Changing a nanobody against a YokE-like PH domain

The target is a YokE-like PH domain-containing protein from Bacillaceae.

Target sequence: MQINKHIMDQINNNLDNNEEVLLSIPGKTAPTNPMLKFLPEISWLTKENMPILFVLTNHRILVYKSFVHQSITLVYSFNLSEISSFKDISGPLNGGIHFKLNDDRTFKFIFKKHRINEIIAYLQNEGL

Starting nanobody: EVQLVESGGGLVQAGGSLRLSCVASGIIFSVDSRAWYRQPPGNERDWVATIRENFTLYADSVKGRFTVSRDNAKNTLYLQMNSLEPEDTATYYCWDEYADIWGQGTLVTVSS

Computed backbone of the complex, before any changes:
């Protein structure tokens, strides 16, 4: 998915006052906590290999479902303050990050492997 | 068509400095998302630094020693490397996220 002005306008429409996009990066979902697949509002995020746009702001992470015609739909978001930890779960071929929230929900996202250390640096720069 | 060409590599003693350049040819539409990577001998490519319009971000291993800058008029990305250590020995690559292209790399060797 190509990130252009149209995509950025859609992201900006979902932002709060004083919220700024720090990172906007294509990725994929990975299977995570089995209990999450029974929660209708986030069950899509527990599927394998679903294309997403991962957006980090100075306030939260926003996860968009992406489509081939430059359309995105916000699927889920969580505040940075809700994250208890994250972990690099990269393998030989793919990069991945596992997030654990304060209420024990977990999310896994897959990225191009060469982007993982950069993504981690962005998260750490925001106090995570 | 966009091509990236790195230059400025060479042999330097530990504690020394080098300045690498990454020159882009062709017209790149206006997104400031270039990065430096390095590949130590026998290892995978590893992220070094990223430049954005309003900030730069560095790998922990290079913070305080390396500085990224850009000259938009010359379509050139720079990496100033100071206080070089033997573990900085690698082939250094420039990457443009928008075009998803890599340069050919420039070799940096830091002797002890």
């Amino acid at each position: 998915m190509q990130i252009n002005k149209h995509i950025m306008d859609q992201i900006n429409n979902n932002l709060d006052n004083n919220e700024e996009v720090l990172l906007s990066i294509p990725g994929k979902t990975a299977p995570t906590n089995p209990m999450l697949k029974f929660l209708p509002e986030i069950s899509w995020l527990t599927k394998e290999n679903m294309p997403i746009l991962f957006v980090l702001t100075n306030h939260r992470i926003l996860v968009y479902k992406s489509f081939v015609h430059q359309s995105i739909t916000l699927v889920y978001s969580f505040n940075l303050s809700e994250i208890s930890s994250f972990k690099d779960i990269s393998g030989p071929l793919n990069g991945g990050i596992h997030f654990k929230l304060n209420d024990d929900r977990t999310f896994k996202f897959i990225f191009k492997k060469h982007r993982i250390n950069e993504i981690i640096a962005y998260l750490q720069n925001e106090g995570l | 068509e966009v091509q990236l060409v790195e230059s400025g590599g060479g042999l330097v003693q530990a504690g020394g400095s080098l300045r690498l350049s990454c020159v882009a040819s062709g017209i790149i539409f206006s997104v400031d998302s270039r990065a430096w990577y390095r590949q130590p001998p026998g290892n995978e490519r590893d992220w070094v630094a990223t430049i954005r319009e309003n900030f730069t971000l560095y790998a922990d291993s290079v913070k305080g020693r390396f500085t990224v800058s850009r000259d938009n008029a010359k379509n050139t990305l720079y990496l100033q490397m100071n206080s070089l250590e033997p573990e900085d020995t690698a082939t250094y690559y420039c990457w443009d996220e928008y075009a998803d292209i890599w340069g050919q790399g420039t070799l940096v060797t830091v002797s002890s």

Residues are numbered sequentially along each chain, without an antibody numbering scheme. All structures here come from models, and all binding effects are predicted from those models rather than measured.

The starting nanobody rests against a helical stretch of the target. From its framework, Tyr37 and Trp102 meet target His114, Asp46 hydrogen-bonds to target Asn117, and Trp47 lies against target Asn117, Glu118 and Ala121. In CDR2, Thr50 and Arg52 engage target Glu118, while Phe55 and Leu57 cover target Tyr122. In CDR3, Trp95 and Glu97 hold target Arg115. Each trial changes the incumbent, the best design so far, and is compared with it.

Trial 1. What does Arg52→Tyr do in CDR2? Prediction: The change is computed to be unfavorable, and the starting design stays. Arg52 forms a salt bridge with target Glu118 and a hydrogen bond with target Tyr122, though it sits near the like charge of target Arg115. The variant has no reliable pose. A rigid ring may be a poor substitute for arginine's long, flexible reach.

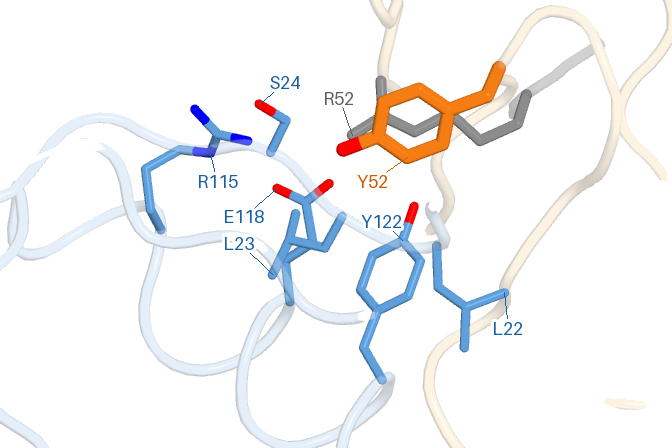
Arg52→Tyr near target Arg115, Glu118 and Tyr122, with the old side chain gray, the new one orange and target residues blue. In every panel, a dashed line is a polar contact in that particular model; the description keeps to bonds found in a majority of the models.

Trial 2. How does Tyr98→Gln fare in CDR3? Prediction: It ranks higher and becomes the incumbent. Tyrosine only grazes target Gln2, while glutamine grazes both Gln2 and Ile3. A slimmer polar side chain may fit more easily beside this target loop, but such faint contacts explain little.

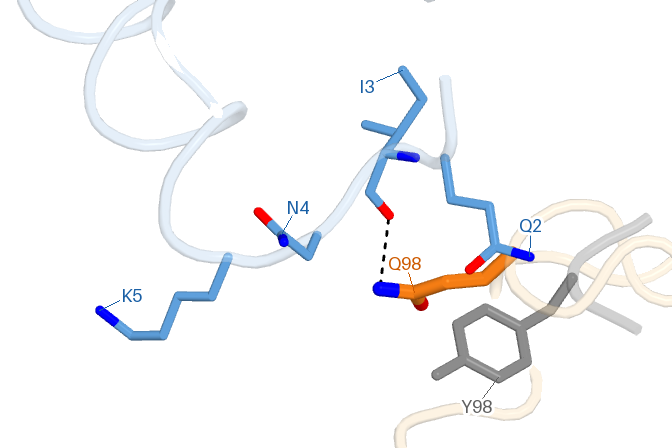
Tyr98→Gln beside target Gln2, Ile3, Asn4 and Lys5.

Trial 3. What follows from Phe29→Asp in CDR1 with Thr56→Lys in CDR2? Prediction: The pair is predicted to be tolerated, without a gain, so it is not kept. Neither position steadily touches the target before or after. Arg52 loses its salt bridge to target Glu118 but also escapes target Arg115, effects that may offset each other.

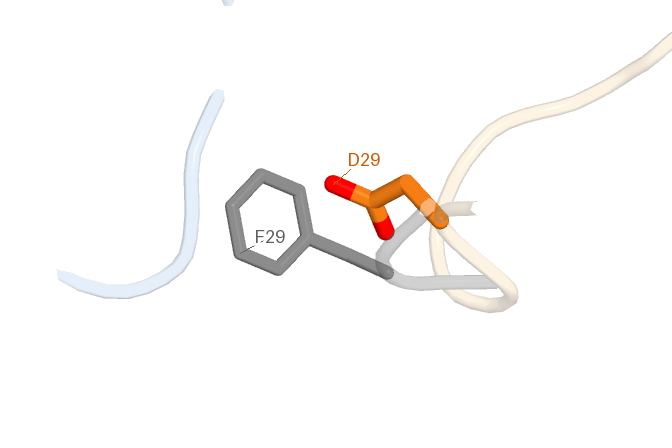
Phe29→Asp, with no target residue close enough to draw.

Trial 4. What happens with Arg52→Lys and Leu57→Val in CDR2, plus Glu97→Gln in CDR3? Prediction: This is expected to be a much weaker binder and is dropped. No dependable pose emerges. Lysine offers fewer hydrogen bonds than arginine, valine has less reach toward target Ala121, Tyr122 and Asn125, and glutamine cannot form a salt bridge with target Arg115. Any of these could be responsible.

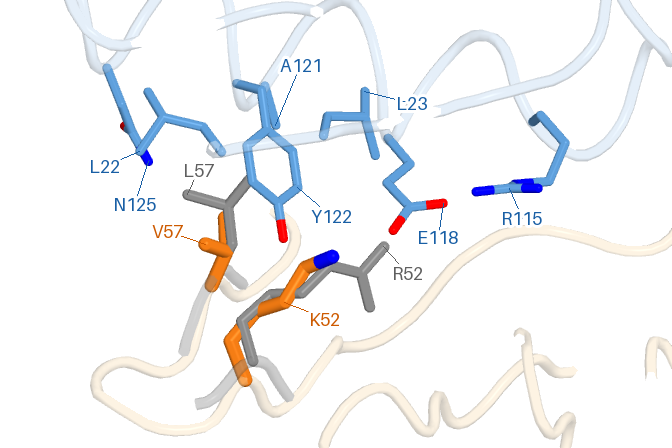
Arg52→Lys and Leu57→Val near target Arg115, Glu118, Ala121 and Tyr122.

Trial 5. What is the effect of Arg34→Met in CDR1? Prediction: It ranks about level, and the incumbent stands. Neither side chain makes lasting contact with the target. Arg52 trades its salt bridge with target Glu118 for a hydrogen bond to the backbone of target Leu22, suggesting that this particular bridge is replaceable.

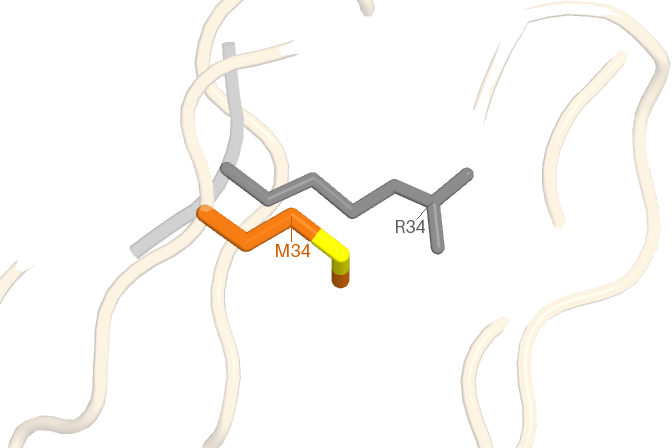
Arg34→Met, with no target residue within drawing range.

Trial 6. How do Val31→Asp and Asp32→Tyr in CDR1 fare with Ala99→Ser in CDR3? Prediction: The set is computed to be favorable and is carried forward. None of the old residues steadily touches the target. Tyr32 now lies against target Ile3 and Asn4 and hydrogen-bonds to the backbone from Ile3 to Lys5. Asp31 brushes target Asn12, while Ser99 stays clear. Elsewhere, Leu57 reaches target Glu118 and framework Lys63 bonds to target Asn125, while Asp46 and Arg52 let go of target Asn117 and Glu118, respectively. Tyr32's new foothold is a plausible cause, though it is not tested alone.

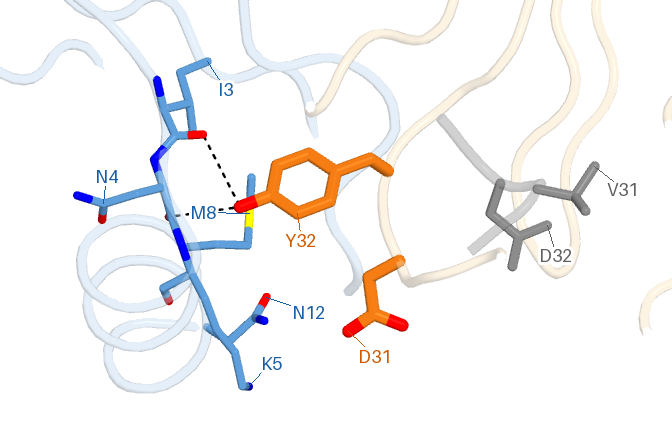
Asp32→Tyr and Val31→Asp near target Ile3, Asn4, Lys5 and Asn12, with the old binder laid onto the new pose.

Trial 7. What comes of Tyr32→Trp in CDR1 with Leu57→Tyr in CDR2? Prediction: The pair is predicted to be severely damaging and is discarded. The model cannot place the variant reliably. Tryptophan lacks the hydroxyl that tyrosine can offer the target backbone around Ile3, and a ring at 57 may crowd target Glu118, Ala121 and Tyr122. The effects cannot be separated.

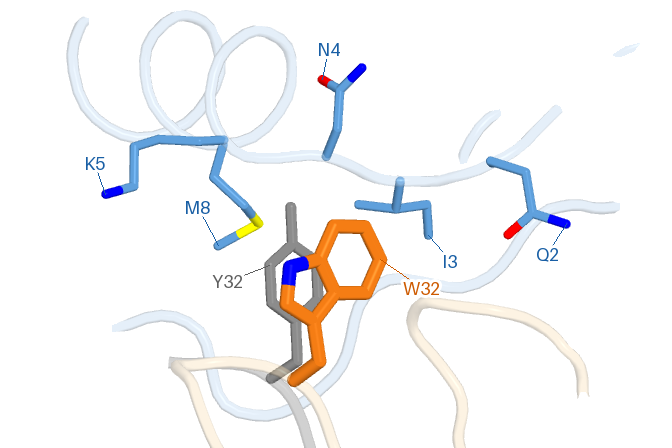
Tyr32→Trp beside target Ile3, Asn4 and Lys5.

Trial 8. What about Asp31→Val in CDR1 with Tyr58→Phe in CDR2? Prediction: The variant ranks far lower, leaving the incumbent in place. Light touches disappear, between Asp31 and target Asn12 and between Tyr58 and target Ala121. Leu57 slips from target Glu118 toward Asn125, and Lys63 loses its bond to that asparagine. Removing polar groups may alter how the nanobody sits, but the direct contacts seem too slight to explain the drop.

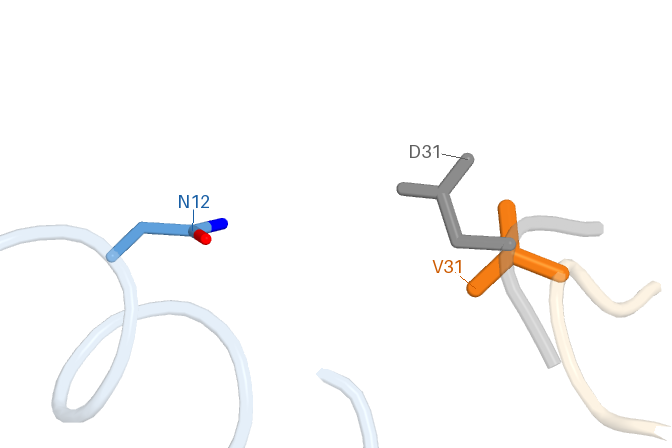
Asp31→Val near target Asn12.

Trial 9. How does the design respond to Ser33→Tyr in CDR1 with Glu53→Gly in CDR2? Prediction: The combination is computed to be highly unfavorable and is not kept. Neither original residue has a steady target contact, yet the variant finds no convincing pose. Added bulk at 33 or added flexibility at 53 could disturb the loops, but contacts offer no answer.

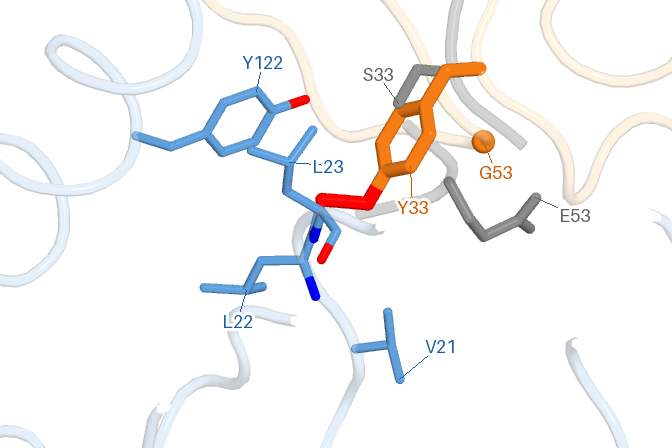
Ser33→Tyr and Glu53→Gly near target Val21, Leu22, Leu23 and Tyr122.

Trial 10. What do Leu57→Phe in CDR2 and Glu97→Asp in CDR3 do together? Prediction: A much weaker binder is expected, so the incumbent stays. The pose is uncertain. Phenylalanine may be too bulky for leucine's place against target Glu118, Ala121 and Tyr122, and aspartate may fall short of target Arg115.

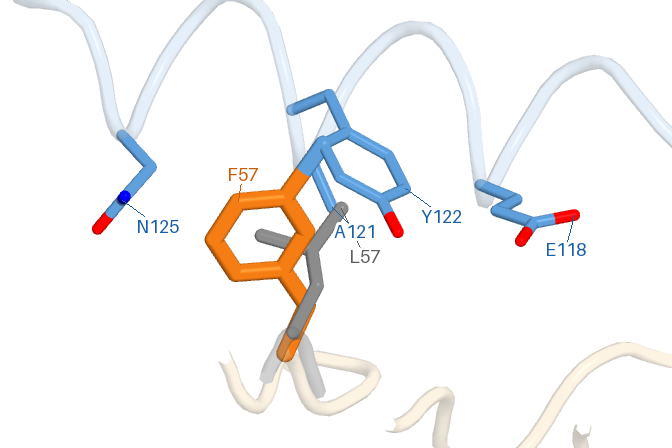
Leu57→Phe near target Glu118, Ala121, Tyr122 and Asn125.

Trial 11. And Leu57→Phe with Asp100→Gln in CDR3? Prediction: This pair ranks far lower and is set aside, again without a trustworthy pose. Asp100 only skims target Gln2 and Lys112 in the incumbent. Suspicion falls on the ring at 57, shared with the previous trial, although losing an acid near the target lysine could also matter.

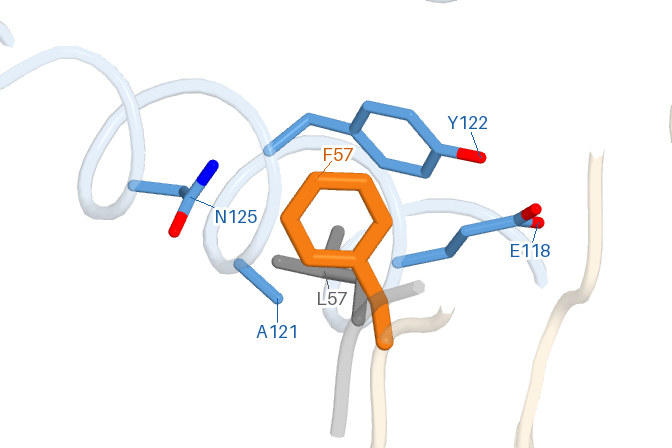
Leu57→Phe beside target Glu118, Ala121, Tyr122 and Asn125.

Trial 12. What does Glu97→Asp do alone? Prediction: It is predicted to be very damaging and is not adopted. The salt bridge with target Arg115 disappears, and aspartate merely brushes target Ile3 and Ser24. Tyr37 switches its hydrogen bonding from the backbone of target His114 to Arg115 and Glu118, and Lys63 releases target Asn125. Since the charge is unchanged, glutamate's extra carbon probably supplies necessary reach. This change could by itself account for trial 10.

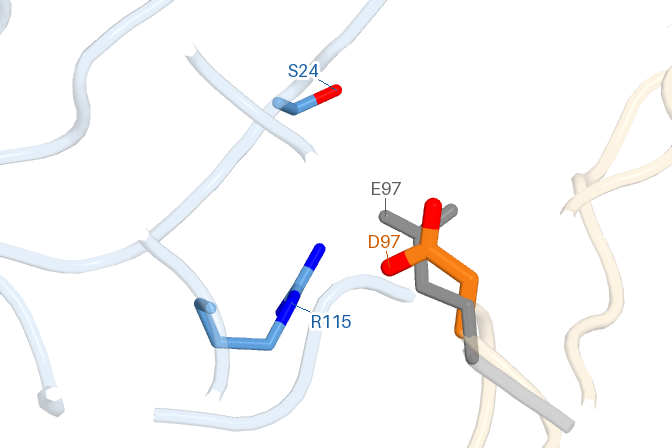
Glu97→Asp near target Ser24 and Arg115.

Trial 13. How does Phe55→Tyr fare in CDR2? Prediction: The change is computed to be strongly unfavorable, and phenylalanine stays. Phe55 nestles against target Leu22 and Tyr122, between a strand and a helix, whereas tyrosine keeps only Leu22. Leu57 also leaves target Glu118, and Lys63 leaves target Asn125. The added hydroxyl probably fits poorly in this largely hydrophobic spot.

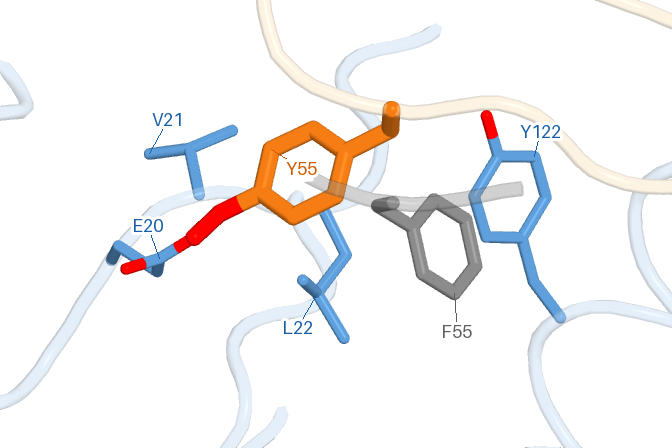
Phe55→Tyr near target Val21, Leu22 and Tyr122.

Trial 14. What follows from Trp95→Asp in CDR3? Prediction: The variant is expected to be a far weaker binder and is dropped. Tryptophan lies against target His114 and Arg115, while aspartate holds neither. The pose shifts, Tyr37 moves onto target Arg115, and Tyr32 loses its hold on target Ile3. A short acid apparently cannot replace the broad ring, even beside a positive charge.

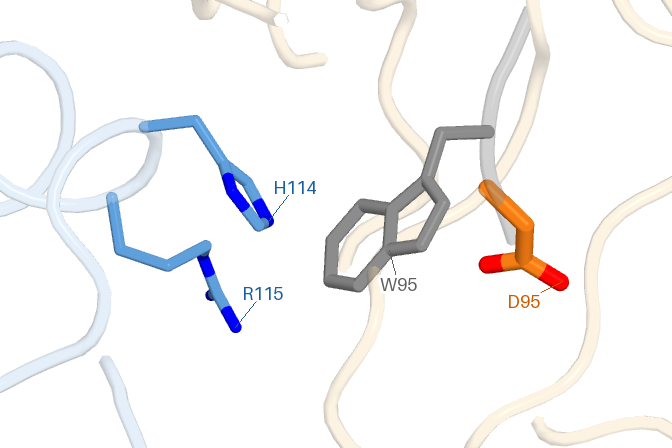
Trp95→Asp near target His114 and Arg115.

Trial 15. What happens with Ser30→Glu in CDR1 and Glu53→Gln in CDR2? Prediction: The pair is predicted to be advantageous and joins the incumbent. Neither position steadily contacts the target in either design, and Tyr32 loses its bond to the backbone of target Asn4. Moving a negative charge between loops may act indirectly, but these contacts do not explain the gain.

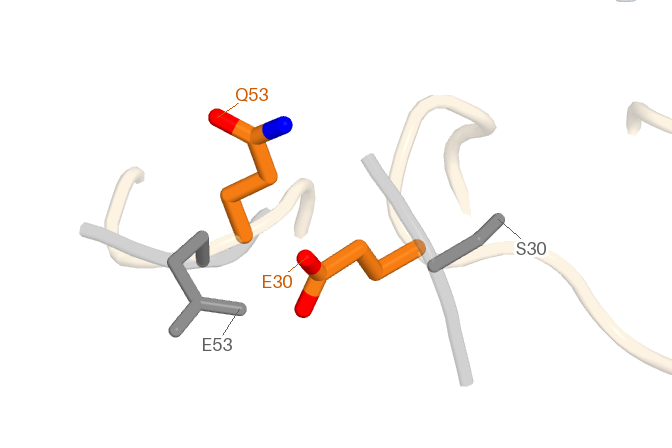
Ser30→Glu and Glu53→Gln, with no target residue near enough to draw.

Trial 16. How do Asp31→Tyr, Leu57→Met and Asp100→Thr, one in each CDR, fare together? Prediction: They rank far lower and are not kept. In this incumbent, Asp31 rests on target Met8, near the like charge of Asp9. Tyrosine keeps Met8 and adds target Asn4 and Lys5. Met57 exchanges target Ala121 for Leu23, and Thr100 gives up the salt bridge Asp100 now makes with target Lys112. These losses may outweigh the extra packing, though no single change can be blamed.

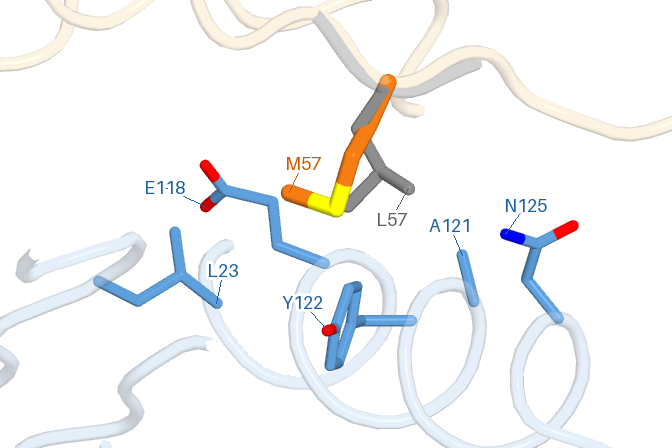
Leu57→Met near target Leu23, Glu118, Ala121 and Tyr122.

Trial 17. What is the effect of Phe29→Thr with Asp31→Glu in CDR1? Prediction: The pair is computed to be roughly neutral, and the incumbent remains. Threonine loses Phe29's contact with target Lys5. Glutamate only grazes target Met8 but avoids the close approach to Asp9, and Tyr32 regains its bond to the backbone of target Asn4. Small gains and losses may cancel.

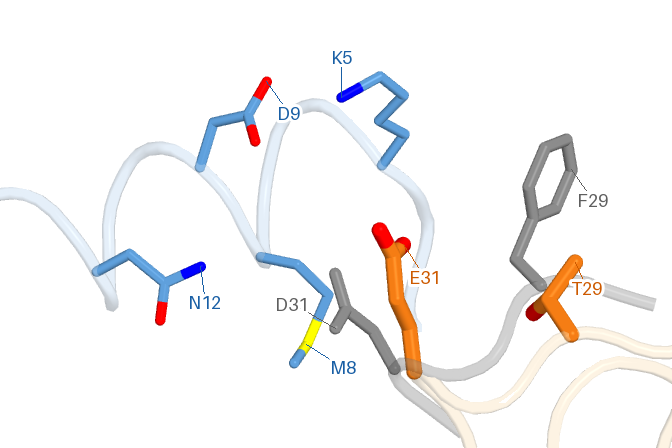
Asp31→Glu and Phe29→Thr near target Lys5, Met8, Asp9 and Asn12.

The best design overall comes from trial 15. It carries Ser30→Glu, Val31→Asp, Asp32→Tyr, Glu53→Gln, Tyr98→Gln and Ala99→Ser. It ranks far higher than the start, and its interface is modelled with confidence.

Final nanobody: EVQLVESGGGLVQAGGSLRLSCVASGIIFEDYSRAWYRQPPGNERDWVATIRQNFTLYADSVKGRFTVSRDNAKNTLYLQMNSLEPEDTATYYCWDEQSDIWGQGTLVTVSS

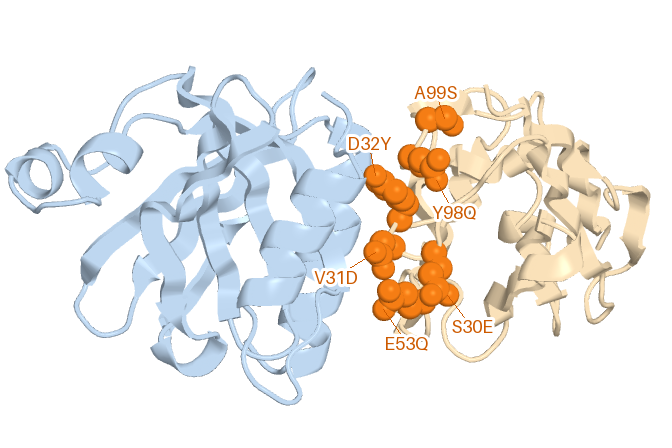
The whole final complex, with the target pale blue, the binder pale orange and side chains that differ from the start shown as orange spheres.

What does this target want from a binder? The predictions favor a large aromatic and a long acid at target Arg115, supplied by Trp95 and Glu97, and a nonpolar ring, Phe55, against target Leu22, Leu23 and Tyr122. They also favor Arg52 over tyrosine, although it ends up bonded to the backbone of target Val21 rather than to Glu118. Framework Tyr37, Trp47 and Trp102 cover the target helix throughout the start-to-finish comparison, but their roles are untested.

With less certainty, because these positions are only changed alongside others, the predictions favor Leu57 over target Glu118, Ala121 and Tyr122, Tyr32 at the target backbone around Ile3, an acid at 31, and Asp100 near target Lys112. Position 34 appears permissive, as does 29. The predictions argue against shortening the acid at 97, adding a hydroxyl at 55 or replacing the ring at 95 with a small acid, and they suggest avoiding aromatics at 57.